# Fitting an antibody to the helices of ribosomal protein bS20

How does an antibody grip a surface where lysines and arginines lie among hydrophobic side chains? Charged groups are costly to take out of water, yet the nonpolar groups beside them favor burial. A largely helical site on small ribosomal subunit protein bS20, from the Terrabacteria group, poses this problem.

The target sequence is: MANIKSQKKRALTNLKRQNAKAGQKSELKTAIKKVLLAVEAKDVEAATAAYNTANKCLDKAVVSHIKNNNYAARQKSRLAKAVNSIQK

The starting antibody Fv is: VH: QVQLQQSGPRLVRPSQTLSLTCAISGDSVTNSDVPWSWIRQSPSRGLEWLGRTTYEGRWVNEYAVSVKSRITVNPDTSRNQFTLQLNSVTPEDTALYYCAREDEWGSFGVFDYWGQGTLVTVSS VL: QSALTQPASVSGSPGQSITISCTGTSSDDGGYMLFTWYQQHPDKAPKVLLYYSSTRASGVSSRFSGSKSGNTASLTISGLQAEDQADYHCSSLDVDILVVFGGGTKLTVL

All structures and binding effects here are computed, and none is measured. Binder residues carry H: for the heavy chain or L: for the light chain and are numbered sequentially along each; target residues have no prefix. Each round makes substitutions in the incumbent, the best design so far, and is judged against it.

## The light-chain loops and the heavy chain near Arg74

Suppose L:D96E is introduced. What happens to binding? Probably little, according to the prediction, and the starting design remains the incumbent. In CDR-L3, L:Asp96 hydrogen-bonds to the target's Tyr71. Glutamate keeps the charge but is one methylene longer, and it gives up that bond to graze Lys29. The bond therefore seems dispensable in this setting.

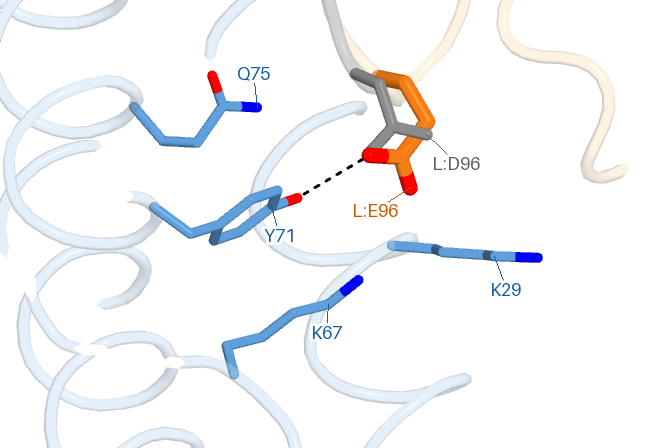
L:D96E near Lys29, Lys67, Tyr71 and Gln75, with the old side chain gray, the new one orange and target residues blue. These views use one predicted model apiece and draw its polar contacts as dashes; the text goes by what most predictions agree on, which may be fewer bonds.

Will H:T54E, L:L34R and L:I97T let the binder engage the target more strongly? No, less strongly, by prediction. In the incumbent, H:Thr54 rests on Arg74, L:Leu34 on Leu36 and Glu40, and L:Ile97 on Gln75, Arg78 and Leu79. The variant cannot be placed reliably. Making the leucine and isoleucine sites polar may cost hydrophobic packing, but no single substitution can be blamed.

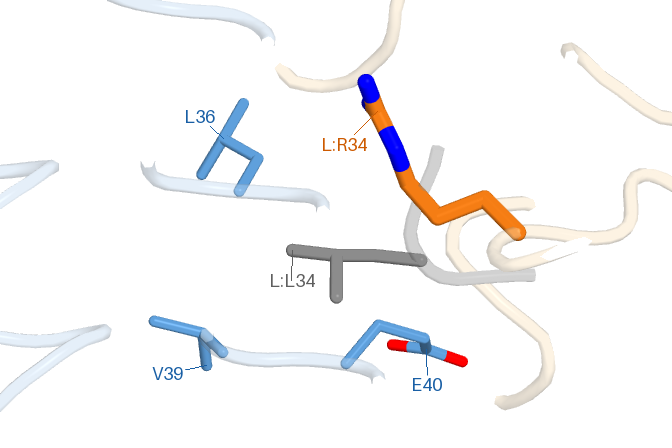
L:L34R with the target's Leu36, Val39 and Glu40.

Does H:P35E weaken the interaction? Yes, it is predicted to. H:Pro35, in CDR-H1, only brushes Arg74. An acid near arginine might seem attractive, but no dependable model of the complex emerges. Proline restricts its backbone, so its role may be to shape the loop.

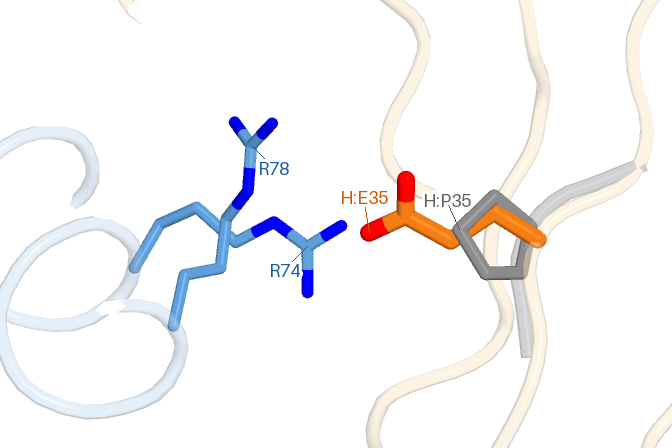
H:P35E laid onto the incumbent's pose, near Arg74 and Arg78.

Would H:R52Y, L:D29R and L:V95I tighten or loosen the grip? Loosen it, the calculation suggests. H:Arg52 sits near the like charges of Arg74 and Arg78, L:Asp29 has no steady partner, and L:Val95 lies against Lys29. The new contacts are uncertain. Tyrosine could ease repulsion while the added arginine creates more elsewhere, but these effects cannot be separated.

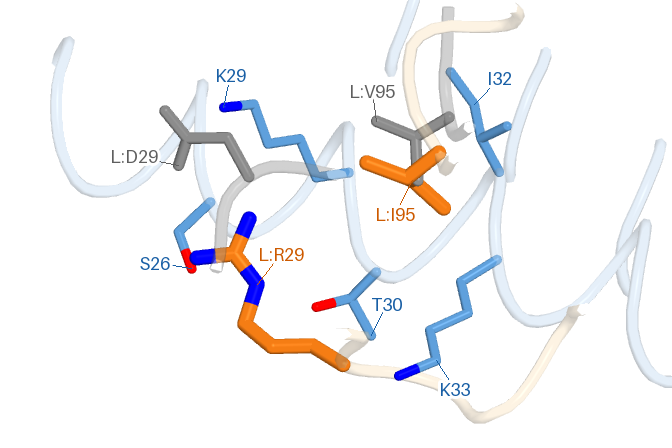
L:V95I and L:D29R laid onto the incumbent's pose, with Lys29, Ile32 and Lys33.

Suppose L:D29W is made alone. How does binding respond? It is expected to weaken. This CDR-L1 aspartate has no persistent target contact, and the variant has no trustworthy pose, so contacts do not explain the result. A negative charge may simply suit the lysine-rich helix nearby.

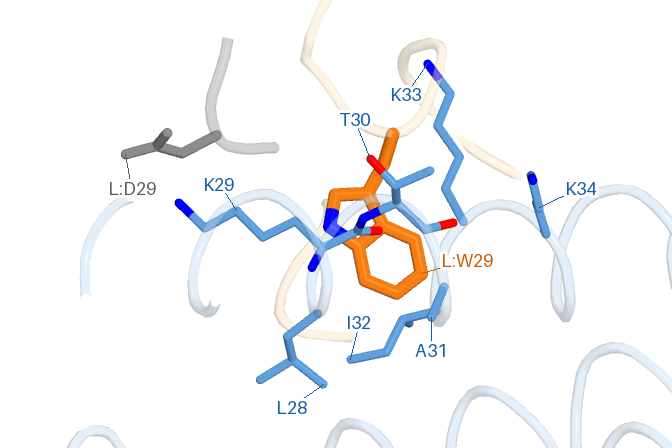
L:D29W overlaid on the incumbent's pose, beside target residues Leu28 to Lys34.

Will L:F35R, L:S53R and L:I97E strengthen engagement? No, the computed binding is weaker. L:Phe35 skims Glu40, and L:Ser53 hydrogen-bonds to it. The new charges look complementary on paper, with arginines near Glu40 and a glutamate near Arg78, but their arrangement is unresolved. One possible cost is putting a charge where L:Ile97 meets the nonpolar Leu79.

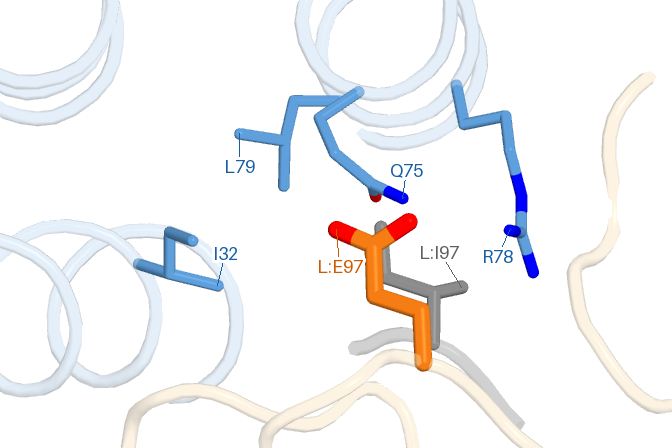
L:I97E overlaid on the incumbent's pose, with Ile32, Gln75, Arg78 and Leu79.

Does L:I97G alone weaken the interaction? Yes, in the prediction it does. L:Ile97 nestles against Gln75, Arg78 and Leu79 and makes a backbone hydrogen bond with Arg78. The glycine variant finds no convincing position. Losing the branched side chain probably removes packing and makes CDR-L3 more flexible.

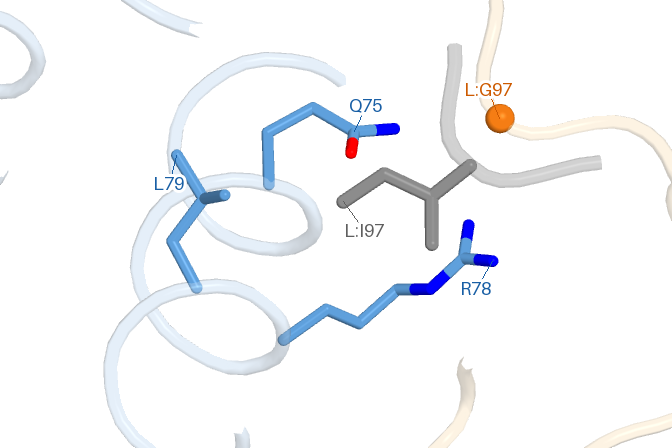
L:I97G on the incumbent's pose, with Gln75, Arg78 and Leu79.

Would L:T55Y tighten or loosen the grip? Loosen it, by computation, so the starting design is still the incumbent. L:Thr55 in CDR-L2 lightly touches Lys42, in a target loop. A bulky ring may fit this edge poorly, though without a reliable pose that is conjecture.

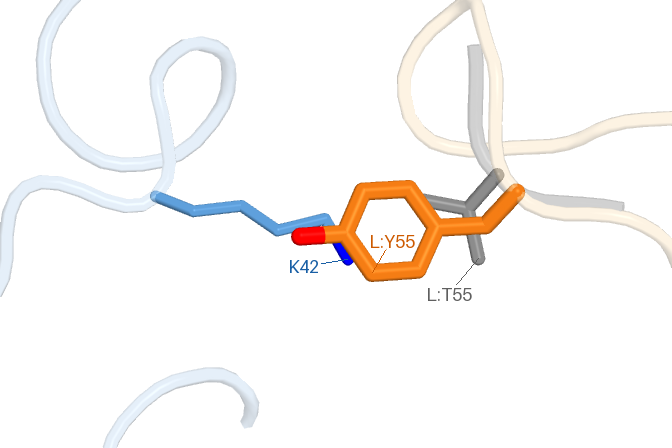
L:T55Y on the incumbent's pose, beside Lys42.

## The Leu36 patch and the Arg74 helix

Suppose L:M33F is introduced. What happens to binding? It is predicted to improve, and the variant becomes the incumbent. Like methionine, the phenylalanine in CDR-L1 lies on Lys33, Leu36 and Leu37. Its broad, rigid ring plausibly covers the leucines and the lysine's hydrocarbon stem better. Packing also appears elsewhere: H:Phe108 with Lys81, L:Leu34 with Val39, and L:Tyr52 with Ser85.

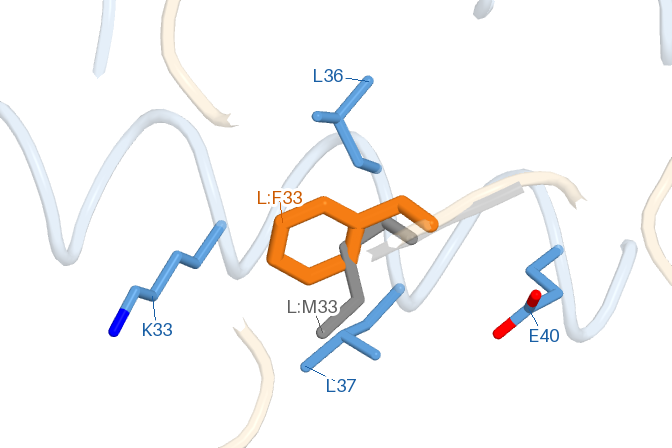
L:M33F with Lys33, Leu36, Leu37 and Glu40.

Will H:V60Y, H:F108P and L:S53A let the binder engage more strongly? Yes, more strongly in the model, and all three are carried forward. In CDR-H2, valine reaches only Arg74, whereas H:Tyr60 spans Asn70, Ala73 and Arg74. H:Pro108 in CDR-H3 keeps Arg78 and Ala82 but loses Lys81, and L:Ala53 stays against Glu40 without serine's hydrogen bond.

Nearby, H:Thr54 gains packing on Arg74, and H:Glu56 gains a salt bridge to Arg74 and a hydrogen bond to Ser77, while H:Glu62 loses a salt bridge to Arg78. Wider coverage of this helix may outweigh the losses, but the credit belongs to the set.

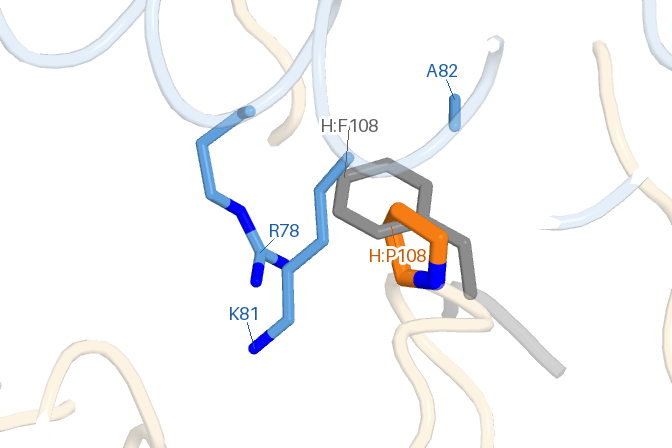
H:F108P with Arg78, Lys81 and Ala82.

Do L:F33Y, L:F35K and L:T55N weaken the interaction? Yes, the modelled interaction weakens. L:Tyr33 keeps the ring's partners, L:Lys35 keeps a backbone hydrogen bond with Glu40, and L:Leu34 gains contact with Leu36. However, L:Asn55 loses the hydrogen bond that threonine now makes to Lys42. That loss, a hydroxyl near the leucines or the added positive charge could each contribute.

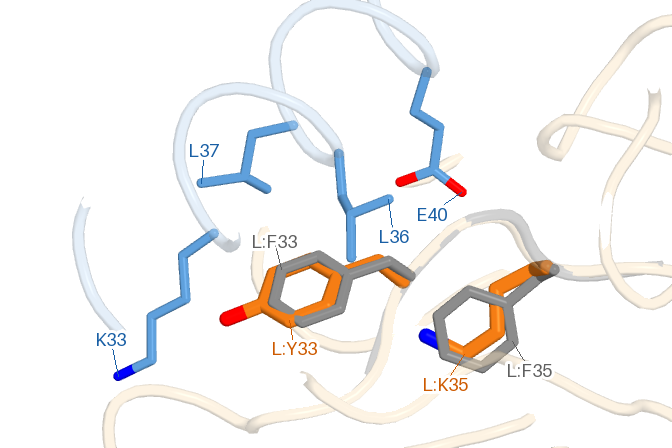
L:F33Y and L:F35K with Lys33, Leu36, Leu37 and Glu40.

Would H:Y60R tighten or loosen the grip? Loosen it greatly, the prediction says. The tyrosine lying across Asn70, Ala73 and Arg74 is gone, and the complex can no longer be modelled with confidence. Arginine probably both sacrifices the ring's packing and repels Arg74.

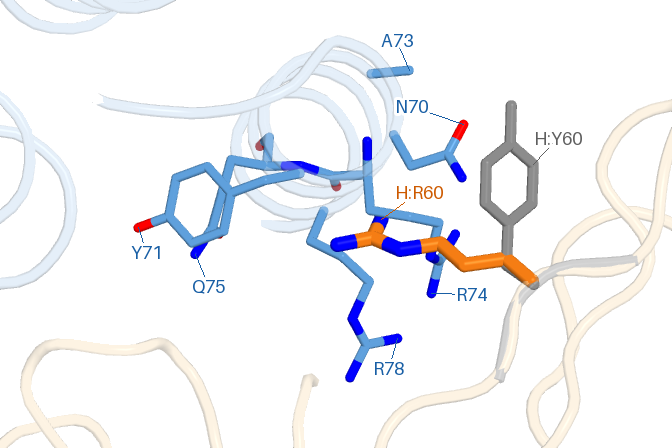
H:Y60R laid onto the incumbent's pose, with Asn70, Ala73, Arg74 and Arg78.

## CDR-H3 and CDR-H2

Suppose H:W105R is introduced. What becomes of binding? It is expected to improve, and this variant takes over as incumbent. The CDR-H3 tryptophan has no stable target contact, and arginine only grazes Lys81 and Ser85. Such faint contacts do not explain the gain; an effect on the loop's shape or solvation is possible.

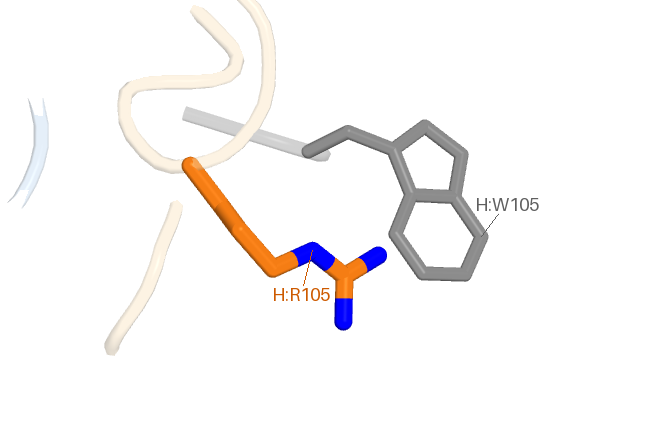
H:W105R, with no target residue close enough to be drawn.

Will H:R52S, H:Y60W and H:E104D strengthen engagement? No, predicted binding falls. H:Ser52 removes a positive charge near Arg74 and Arg78 but finds no partner. H:Trp60 retains Asn70 and Arg74 while missing Ala73, and the shorter H:Asp104 loses a faint touch on Lys81. H:Thr54 gains a hydrogen bond to Arg74, but L:Asp96 stops packing against Tyr71. A poorer overall fit may outweigh any relief from repulsion.

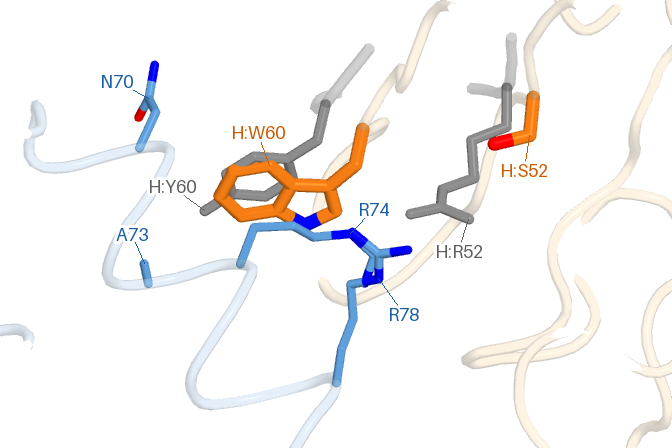
H:Y60W and H:R52S with Asn70, Ala73, Arg74 and Arg78.

## CDR-L1 at Lys33, Leu36 and Leu37

Does L:F33L weaken the interaction? Yes, according to the calculation. Leucine still meets Lys33, Leu36 and Leu37, and L:Asp96 even gains a salt bridge to Lys67. Touching the same residues is apparently not enough, and a smaller, branched side chain may cover them less fully than a flat ring.

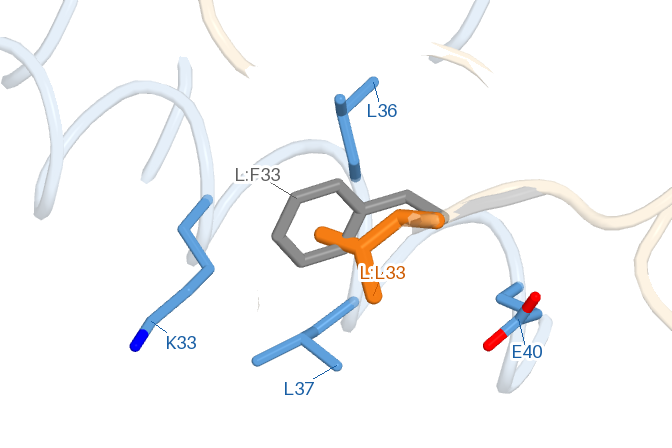
L:F33L with Lys33, Leu36, Leu37 and Glu40.

Would H:T54V, H:G106I and L:F33V tighten or loosen the grip? Loosen it, as modelled. The heavy-chain contacts change little, with H:Val54 still on Arg74 and H:Ile106 just reaching Ser85. The short L:Val33 loses Lys33, L:Leu34 leaves Val39, and L:Phe35 loses its backbone hydrogen bond with Glu40. This points toward CDR-L1, although the round does not isolate it.

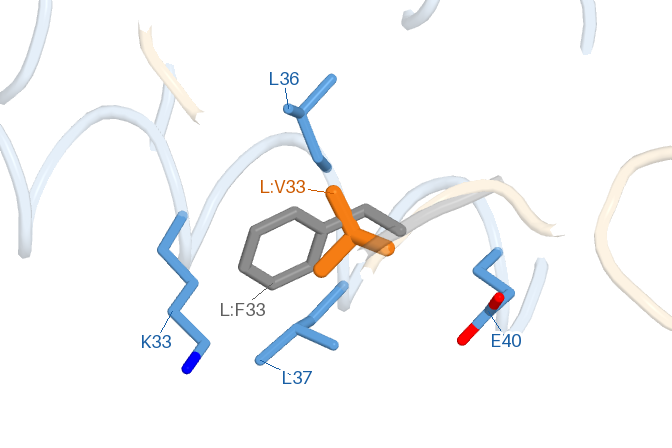
L:F33V with Lys33, Leu36, Leu37 and Glu40.

Suppose L:F33M is made. What happens to binding? It is predicted to weaken sharply, and the incumbent stands. The binder shifts on the target, leaving L:Met33 without a lasting contact. H:Tyr60 loses its packing on Ala73, L:Tyr52 on Ile86, and L:Asp96 on Tyr71. The ring may help anchor the pose, but methionine does occupy this patch in the starting design, so its effect seems to depend on the other substitutions.

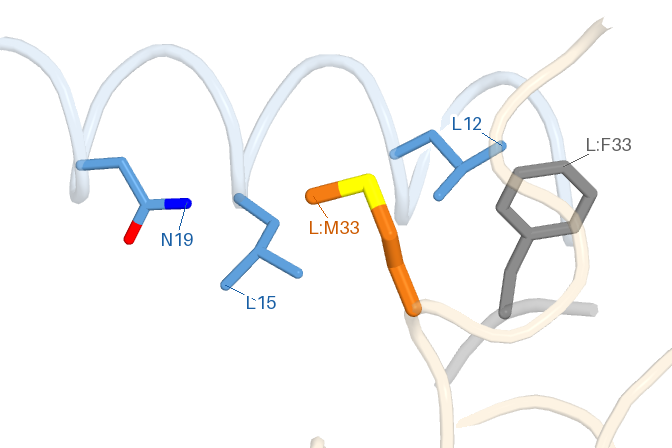
L:F33M with the old binder laid onto the new pose, near Leu12, Leu15 and Asn19.

## The whole interface

The best design is the incumbent formed in the H:W105R round, which also carries L:M33F, H:V60Y, H:F108P and L:S53A. Its predicted binding is far better than the starting design's, and its interface is modelled with moderate confidence.

Its sequence is: VH: QVQLQQSGPRLVRPSQTLSLTCAISGDSVTNSDVPWSWIRQSPSRGLEWLGRTTYEGRWYNEYAVSVKSRITVNPDTSRNQFTLQLNSVTPEDTALYYCAREDERGSPGVFDYWGQGTLVTVSS VL: QSALTQPASVSGSPGQSITISCTGTSSDDGGYFLFTWYQQHPDKAPKVLLYYASTRASGVSSRFSGSKSGNTASLTISGLQAEDQADYHCSSLDVDILVVFGGGTKLTVL

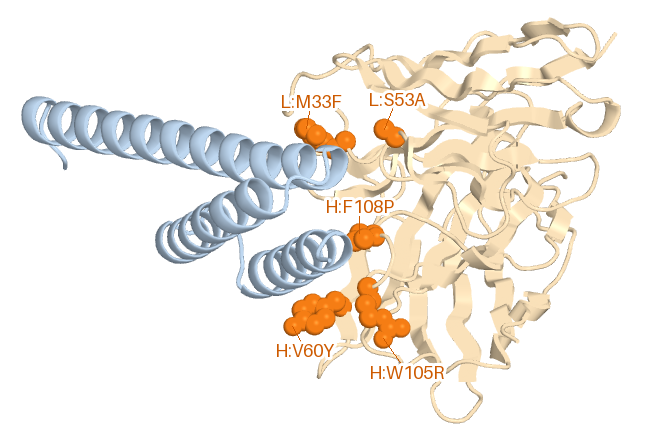
The final complex, with the target pale blue, the binder pale orange and side chains that differ from the start as orange spheres.

What does this target want from a binder? On the light chain, the predictions favor a nonpolar ring, L:Phe33, over Lys33, Leu36 and Leu37, and a branched hydrophobic side chain, L:Ile97, against Gln75, Arg78 and Leu79. L:Leu34 and L:Tyr52 cover Val39, while Glu40 is met by L:Lys68 and by backbone hydrogen bonds with CDR-L1.

On the heavy chain, they favor the aromatic H:Tyr60 across Asn70, Ala73 and Arg74. Around it, the acids H:Asp33, H:Glu56 and H:Glu62 pair with Arg74 or Lys81, though no round tests them. H:Pro108 and L:Ala53 are supported only in company with H:Tyr60, and H:Arg105 is preferred to tryptophan for unclear reasons.

The predictions argue against trading L:Phe33 for leucine or methionine, stripping the side chain from L:Ile97, or replacing H:Tyr60 with arginine. They also disfavor large rings in place of L:Asp29 or L:Thr55, and glutamate in place of H:Pro35. On this highly charged target, a nearby opposite charge is not reason enough for a substitution.